The target is a pyridoxamine 5'-phosphate oxidase N-terminal domain-containing protein from Actinomycetota. Its binding site combines hydrophobic residues on strands and adjoining loops with a set of loops and helices rich in arginine, lysine and histidine.

Target sequence: MTDKTNGHKGLHPKVTELASADNFAALTTLMPDGHPQTQVMWVDADGDHLLINTEVHRQKFRNVERDPRVTLTIWDKEDPYTFVEVRGEVVEKAKGPEARRHIDELSHKYHGKPYGTPIRSERVMLRIAPLRQVIRMPS

The starting design is a 67-residue, three-helix minibinder: MTKEEFREKLKEVIKMIQDAEDNGDYEAYDDAAYLFDELFKIFLKNKEKFSEEESEQIINFYFYLLN

Predicted starting complex, target first:
């Protein structure tokens, strides 16, 4: 039960489903020497893009600033044999009020309240366009 | 460990993480983040012994590291 979507302009419905629920995502970015770095993060989607929020001083941001290629894997925490892999590119790095609103929305989704952590540098929302989407599920 | 010892160690580890970030020192960051994970496990096993405010501060730093 594998579904592959190449050249799809928007997110596959299963990708949107998993990203919209409170599942965690594994984000892979590329270090300066090309070595992959993977971190578990909060995620959501706006129908066309996957959305990630971080700060501009973090290594993952410096990685995508240099090389926009990323992979996101999102698994169903209730059934981890159901998961999606999205190979994509960061197409927008939004800062300011939009980025602040977004981390608060993520915090409400995962923690039930606004983001309470002091901000050390500027928040940035990464908008990720899918290039390839792989869907795995048991049935 | 006592709550005072926990608080002092936590403050030390948070500073280590922040210093590593400021210096771009990825190895120092990983070492310090590991120490935070050890403290977070102690917090989770003893969560009822912490006030709601203390618990929120510790959890917020975990979310900082995550995102």
């Amino acid at each position: 039960m594998t579904d592959k979507t190449n050249g799809h302009k928007g997110l596959h419905p299963k990708v949107t489903e998993l990203a919209s629920a409170d599942n965690f995502a594994a984000l892979t970015t590329l270090m300066p020497d090309g070595h992959p770095q993977t971190q578990v993060m909060w995620v959501d989607a706006d129908g066309d893009h996957l959305l990630i929020n971080t700060e501009v001083h973090r290594q993952k941001f410096r990685n995508v600033e240099r090389d926009p290629r990323v992979t996101l894997t999102i698994w169903d925490k209730e059934d981890p044999y159901t998961f999606v892999e999205v190979r994509g590119e960061v197409v927008e790095k939004a800062k300011g009020p939009e980025a602040r609103r977004h981390i608060d929305e993520l915090s409400h989704k995962y923690h039930g309240k606004p983001y309470g952590t002091p901000i050390r540098s500027e928040r940035v929302m990464l908008r990720i366009a899918p290039l390839r989407q792989v869907i795995r599920m048991p049935s | 460990m006592t709550k005072e010892e926990f608080r002092e160690k936590l403050k030390e580890v948070i500073k280590m993480i922040q210093d590593a970030e400021d210096n771009g020192d990825y190895e120092a960051y990983d070492d310090a983040a590991y120490l935070f994970d050890e403290l977070f496990k102690i917090f989770l096993k003893n969560k009822e012994k912490f006030s709601e405010e203390e618990s929120e501060q510790i959890i917020n730093f975990y979310f900082y590291l995550l995102n």

All structures here are computed models, so every effect on binding is a prediction rather than a measurement. Each round makes changes to the binder's parent sequence, the best design so far.

Round 1 makes the change Q18Y in helix 1, where the glutamine rests against target R120. The variant outperforms the starting design in silico and becomes the parent sequence. Tyrosine keeps the same partner, and its ring probably offers the flat guanidinium group a broader surface.

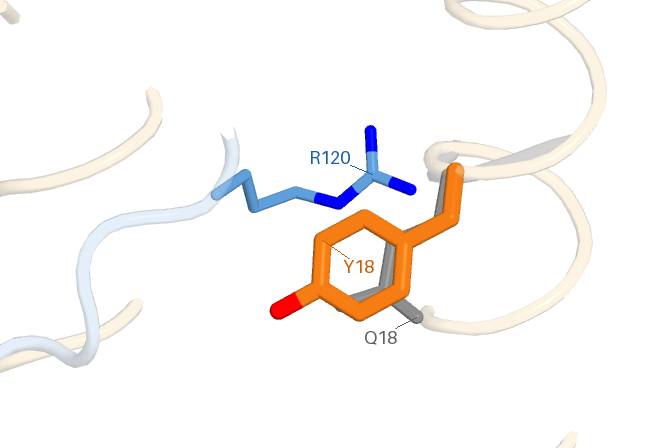
Q18Y beside target R120, with the old side chain in gray, the new one in orange and the target in blue. Each close-up shows one of several predicted models, with close polar atoms joined by dashes; only those that persist from model to model count as bonds in the text.

Round 2 combines E21R, Y64F and L66I. Binder E21 forms salt bridges with target R58 and R120, both E21 and Y64 hydrogen-bond to target H57, and L66 lies against target V40 and W42. The set is predicted to be very harmful and is dropped. No reliable complex emerges. Placing an arginine between two target arginines is a plausible cause, though the changes are not separated.

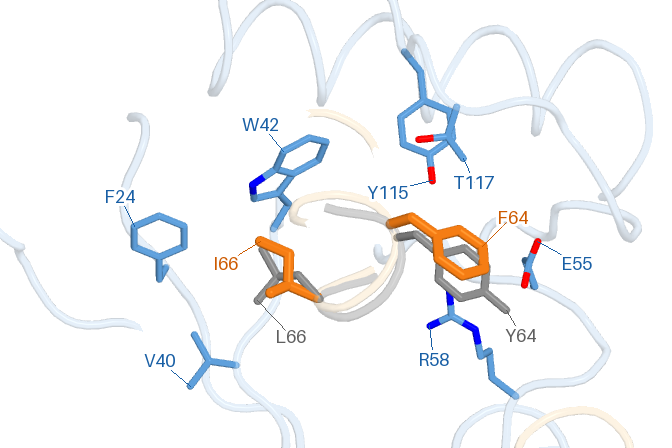
Y64F and L66I with target V40, W42, R58 and T117.

Round 3 pairs Y26Q in helix 2 with S51T in a loop that makes no lasting target contact. Binder Y26 touches target M31 and hydrogen-bonds to target Q59 and R62. The pair is predicted to be harmless but brings no gain, so the parent sequence stays. Glutamine only grazes target M31, Q37 and Q59, which suggests that the tyrosine's contacts are dispensable.

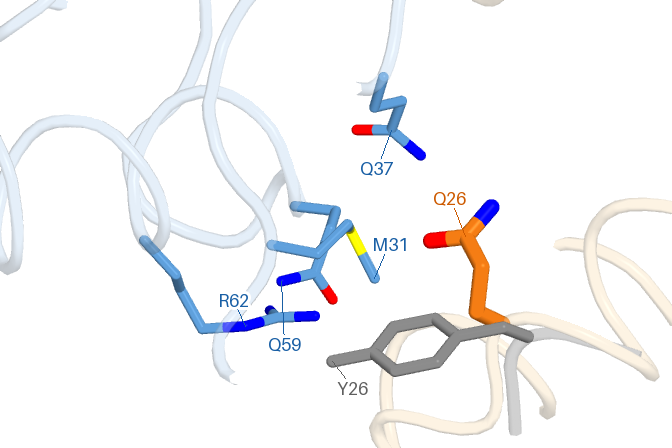
Y26Q among target M31, Q37, Q59 and R62.

Round 4 tries Y26Q again, now with K9R and L65F. Binder K9 has no stable partner, while L65 in helix 3 makes a backbone hydrogen bond with target R58. The combination is expected to enhance affinity, and all three changes are carried forward. Q26 now hydrogen-bonds to target Q37, and F65 brushes target V40. Binder L66 gains a backbone-to-backbone hydrogen bond with target W42, as binder N67 loses its bond to that backbone. Since Y26Q brought no gain in round 3, a reseated end of helix 3 may contribute, but no single change can be credited.

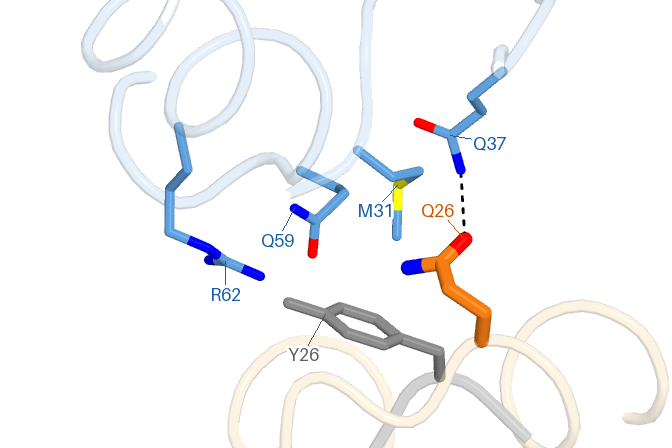
Y26Q in this variant, with target M31, Q37, Q59 and R62.

Round 5 introduces E21A and F65I, replacing the glutamate that engages target H57, R58 and R120 and the ring that skims target V40. In silico, the variant underperforms badly and is discarded. It has no dependable modelled placement, and loss of the acid beside basic residues is the likelier explanation.

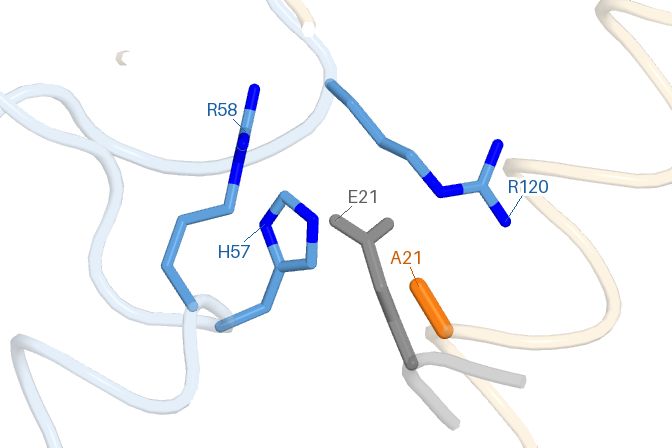
E21A near target H57, R58 and R120.

Round 6 makes Y18W, E21D and S51T. Binder Y18 leans on target R120, E21 bridges target R58 and R120, and S51 lacks a steady contact. A large reduction in affinity is expected, and none of the changes is kept. The binding mode is uncertain. A bulkier ring and a shorter acid may fit poorly together around target R120, but their individual effects are unknown.

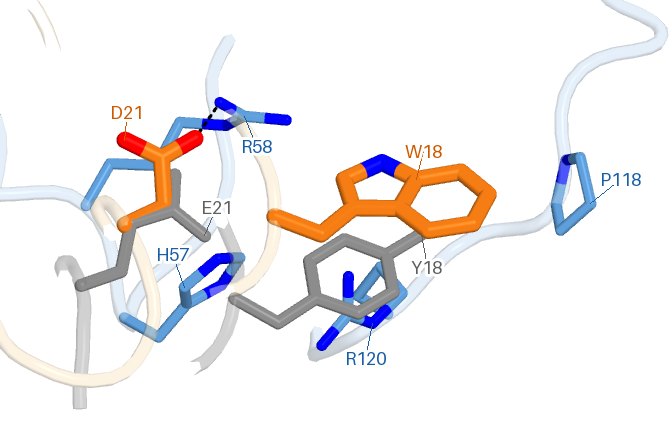
E21D and Y18W with target H57, R58, P118 and R120.

Round 7 tests N67D alone. The binder's terminal asparagine sits against target W42 and I103, with backbone hydrogen bonds to target T54, R58 and K60. This change is predicted to be strongly harmful and is rejected. The complex cannot be modelled with confidence. Because the two side chains are nearly the same size, the likely problem is an added charge in partly hydrophobic surroundings, next to the chain's own terminal carboxylate.

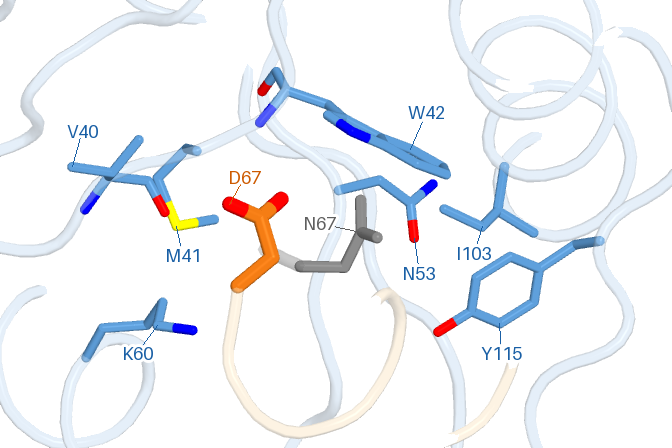
N67D laid onto the earlier design's pose, with target W42, K60, I103 and Y115.

Round 8 combines E21D with N67T, altering the acid that pairs with target R58 and R120 and the terminal residue beside target W42 and I103. The variant outperforms the parent sequence in silico and replaces it. D21 gives up the salt bridges, lies against target H57 and R58, and makes a backbone hydrogen bond with target R62. T67 retains the hydrophobic contacts, also touches target Y115, and hydrogen-bonds to target Y115 and R123. Binder Q26 and Y64 settle against target Q59 and H57, respectively. Threonine's methyl and hydroxyl groups plausibly suit this mixed pocket, although the gain belongs to the pair. E21D was also present in round 6, so it is tolerated in at least some contexts.

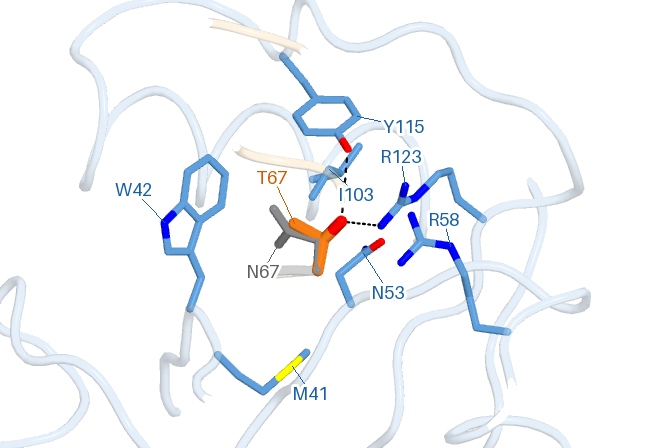
N67T with target W42, I103, Y115 and R123.

Round 9 applies D21A and N60Y. Binder D21 adjoins target H57 and R58, while N60 in helix 3 lies on target G116 and has a backbone hydrogen bond with target T117. Affinity is expected to fall sharply, and the parent sequence stands. No trustworthy pose results. Either removing the acid or crowding the target loop with a large ring could be responsible.

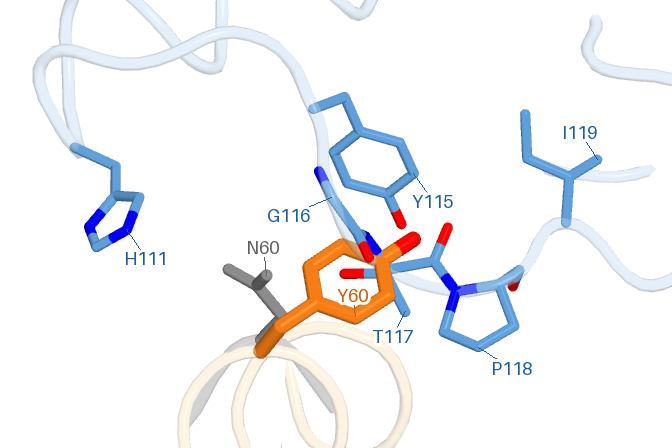
N60Y laid onto the earlier design's pose, near target Y115, G116 and T117.

Round 10 makes Y18D and D22I. Both old residues meet target R120, the tyrosine by packing and the aspartate through a salt bridge. The pair is predicted to be harmful and is not retained. D18 takes over the salt bridge, and I22 touches target H57. The arginine appears better served by a ring and an acid together than by a relocated acid alone.

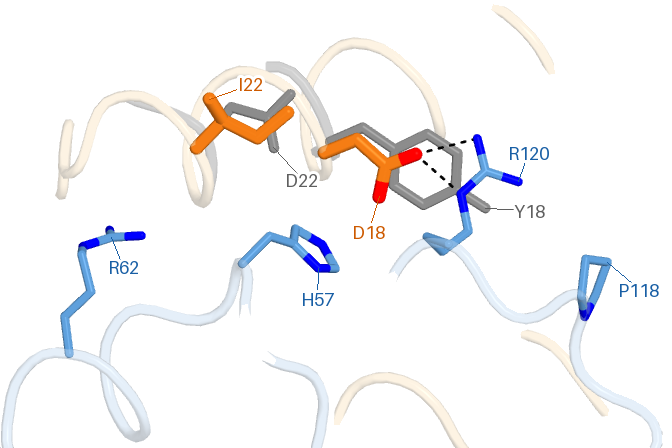
Y18D and D22I with target H57, R62, P118 and R120.

Round 11 exchanges three aromatic residues through Y18F, F63W and F65Y. Binder Y18 contacts target R120, F63 nestles against target W42 and H111, and F65 lightly meets target V40. The variant falls far short in silico and is set aside. Its placement is unresolved. Tryptophan may be too large at position 63, but the other changes cannot be excluded.

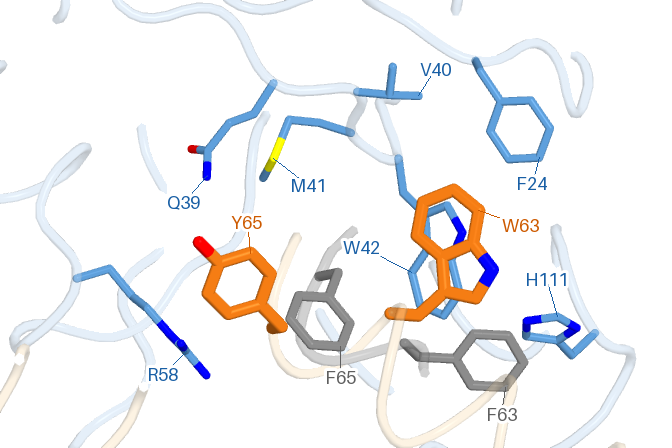
F63W and F65Y beside target F24, V40, W42 and H111.

Round 12 brings F61L and T67L. Binder F61 only skims target T117 and P118, whereas T67 hydrogen-bonds to target Y115 and R123. Together they are expected to reduce affinity greatly, so both are dropped. With no reliable pose, one possible reason is that leucine adds bulk while removing the terminal residue's hydroxyl.

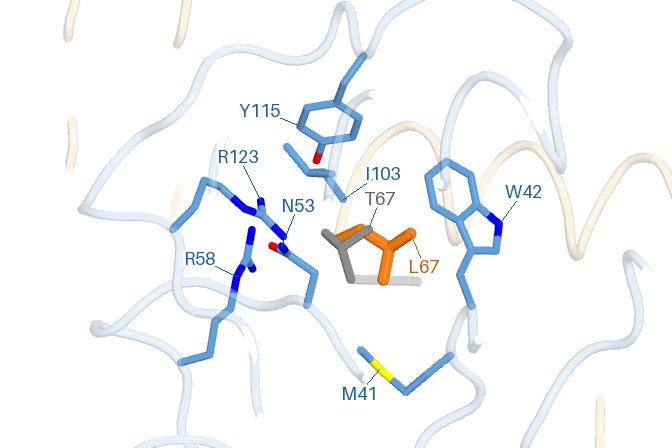
T67L among target W42, I103, Y115 and R123.

Round 13 makes only Q57R, at a helix 3 position with no persistent target contact. The change is predicted to be very harmful and is not kept. Arginine finds no partner either, while binder D21 and Q26 lose their packing with target R58 and M31, respectively. Local contacts do not explain so large an effect, though extra positive charge may be unfavorable near a basic site.

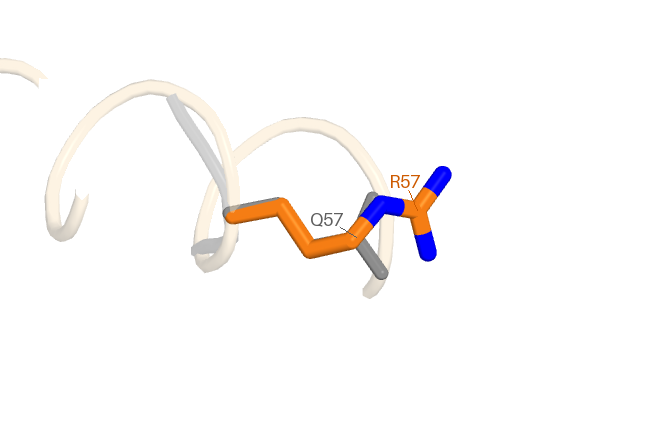
Q57R with the old binder laid onto the new pose and no target residue close enough to draw.

Round 14 changes helix 3 with E56D, F61L and L66P. Binder E56 hydrogen-bonds to target H111 and pairs with target K113, F61 grazes target T117 and P118, and L66 touches target V40 and W42. The variant underperforms severely in silico and is rejected. No convincing complex forms in the model. Proline is a natural suspect, since it distorts helices and could disrupt the backbone bond to target W42, but it is not tested alone.

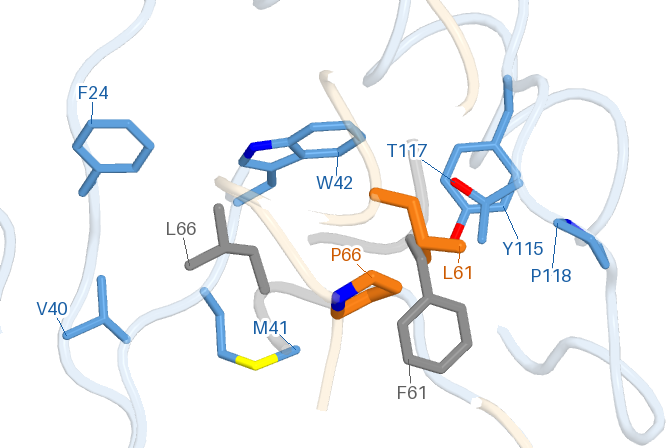
L66P and F61L with target V40, W42, T117 and P118.

Round 15 pairs N60H with Y64D. Binder N60 meets target G116 and T117, and Y64 both packs and hydrogen-bonds with target H57 and R58. Much weaker binding is predicted, leaving the parent sequence unchanged. The pose is indeterminate. Loss of the ring may matter, as may a larger residue against the target loop.

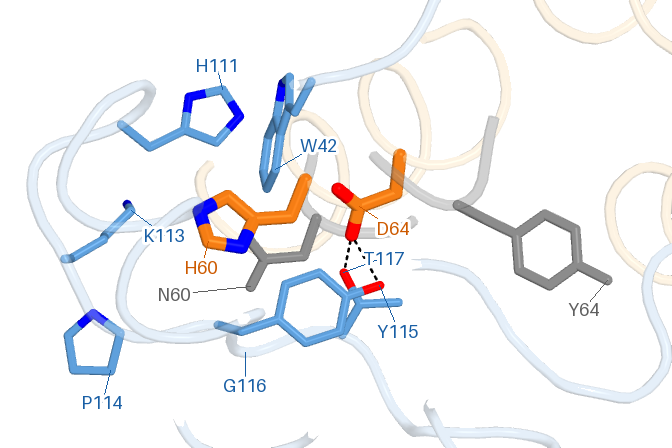
Y64D and N60H near target W42, H111, G116 and T117.

Round 16 alters the same two contacts with N60D and Y64F. This pair is predicted to be markedly harmful and is discarded. D60 preserves the loop contacts. F64 stays on target R58 but loses target H57 and the side-chain hydrogen bonds, and binder Q26 and E56 also lose contacts. The tyrosine hydroxyl therefore seems important, although the new charge at position 60 may share the blame.

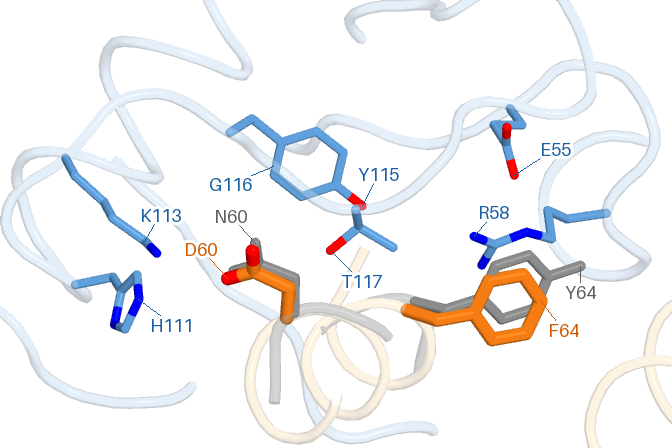
Y64F and N60D with target E55, R58, G116 and T117.

Round 17 makes D21E, K41A and T67N. Binder D21 rests on target H57 and R58, K41 in helix 2 has no regular partner, and T67 bonds to target Y115 and R123. The variant underperforms in silico and is not adopted. E21 regains a salt bridge with target R120, but N67 lacks threonine's side-chain hydrogen bonds. This supports the pairing from round 8 and suggests that a restored salt bridge need not offset losses elsewhere.

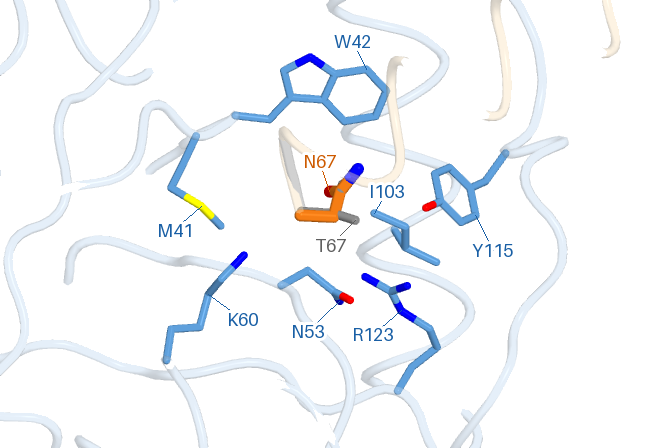
T67N beside target W42, I103, Y115 and R123.

Round 18 tests D21N alone, at the aspartate next to target H57 and R58. It is expected to reduce affinity substantially and is rejected. The model gives no secure placement. Asparagine keeps the shape while removing the charge, making this the clearest sign that position 21 needs an acid, even without a modelled salt bridge.

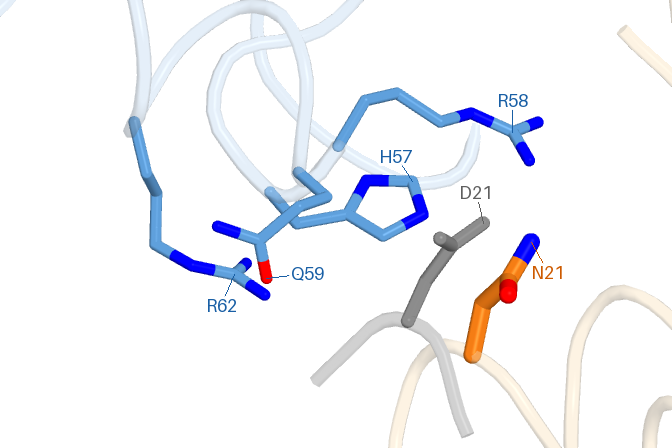
D21N with target H57, R58, Q59 and R62.

Round 19 combines Q26M and Y64S. Binder Q26 touches target M31 and Q59 and hydrogen-bonds to target Q37, while Y64 engages target H57 and R58. The changes are predicted to be highly harmful, and neither is kept. M26 retains only target Q59. S64 keeps the backbone bond with target R58 and touches target T117, but loses the tyrosine's side-chain contacts. As position 26 tolerated a change earlier, the short serine is the likelier cause.

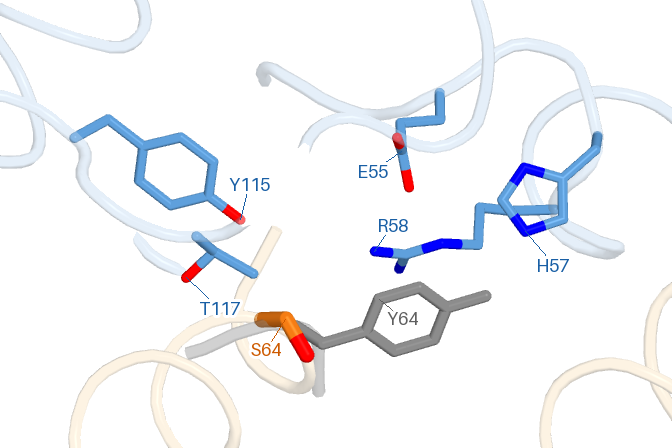
Y64S near target E55, H57, R58, Y115 and T117.

The best design overall comes from round 8. It carries K9R, Q18Y, E21D, Y26Q, L65F and N67T, far outperforms the starting design in silico, and has a confidently predicted interface.

Final sequence: MTKEEFRERLKEVIKMIYDADDNGDQEAYDDAAYLFDELFKIFLKNKEKFSEEESEQIINFYFYFLT

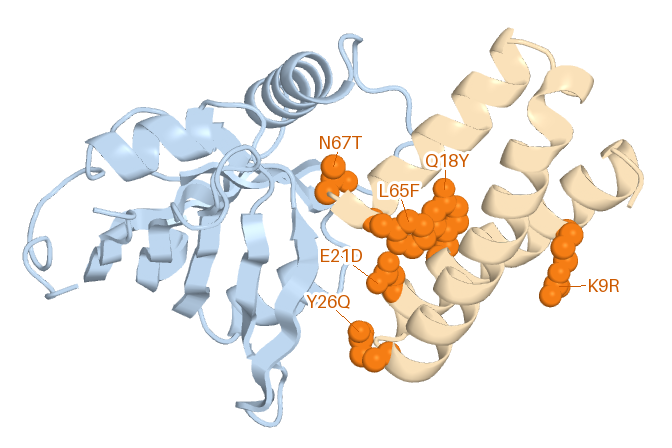
The final complex, with the target in pale blue, the binder in pale orange and side chains that differ from the start as orange spheres.

The predictions favor a binder that meets this target's basic surface with acids and aromatic rings. On helix 1, that means tyrosine at 18 and aspartate at 22 for target R120, plus an acid at 21 beside target H57 and R58, preferably aspartate when paired with T67. On helix 2, glutamine at 26 reaches target Q37, though this position appears more permissive.

Helix 3 and the terminus carry most of the modelled interface. The favored arrangement has glutamate at 56 for target H111 and K113, a compact neutral asparagine at 60 against target G116, and tyrosine at 64 for target H57 and R58. Hydrophobic F63 and L66 on the binder cover target W42, while a small, neutral threonine at 67 hydrogen-bonds to target Y115 and R123.

Single changes argue most directly against neutralizing binder position 21, placing an acid at 67 or adding arginine at 57. With less certainty, combined changes also argue against larger rings at 60 or 63, proline at 66, leucine at 67, and removing either the ring or the hydroxyl of Y64.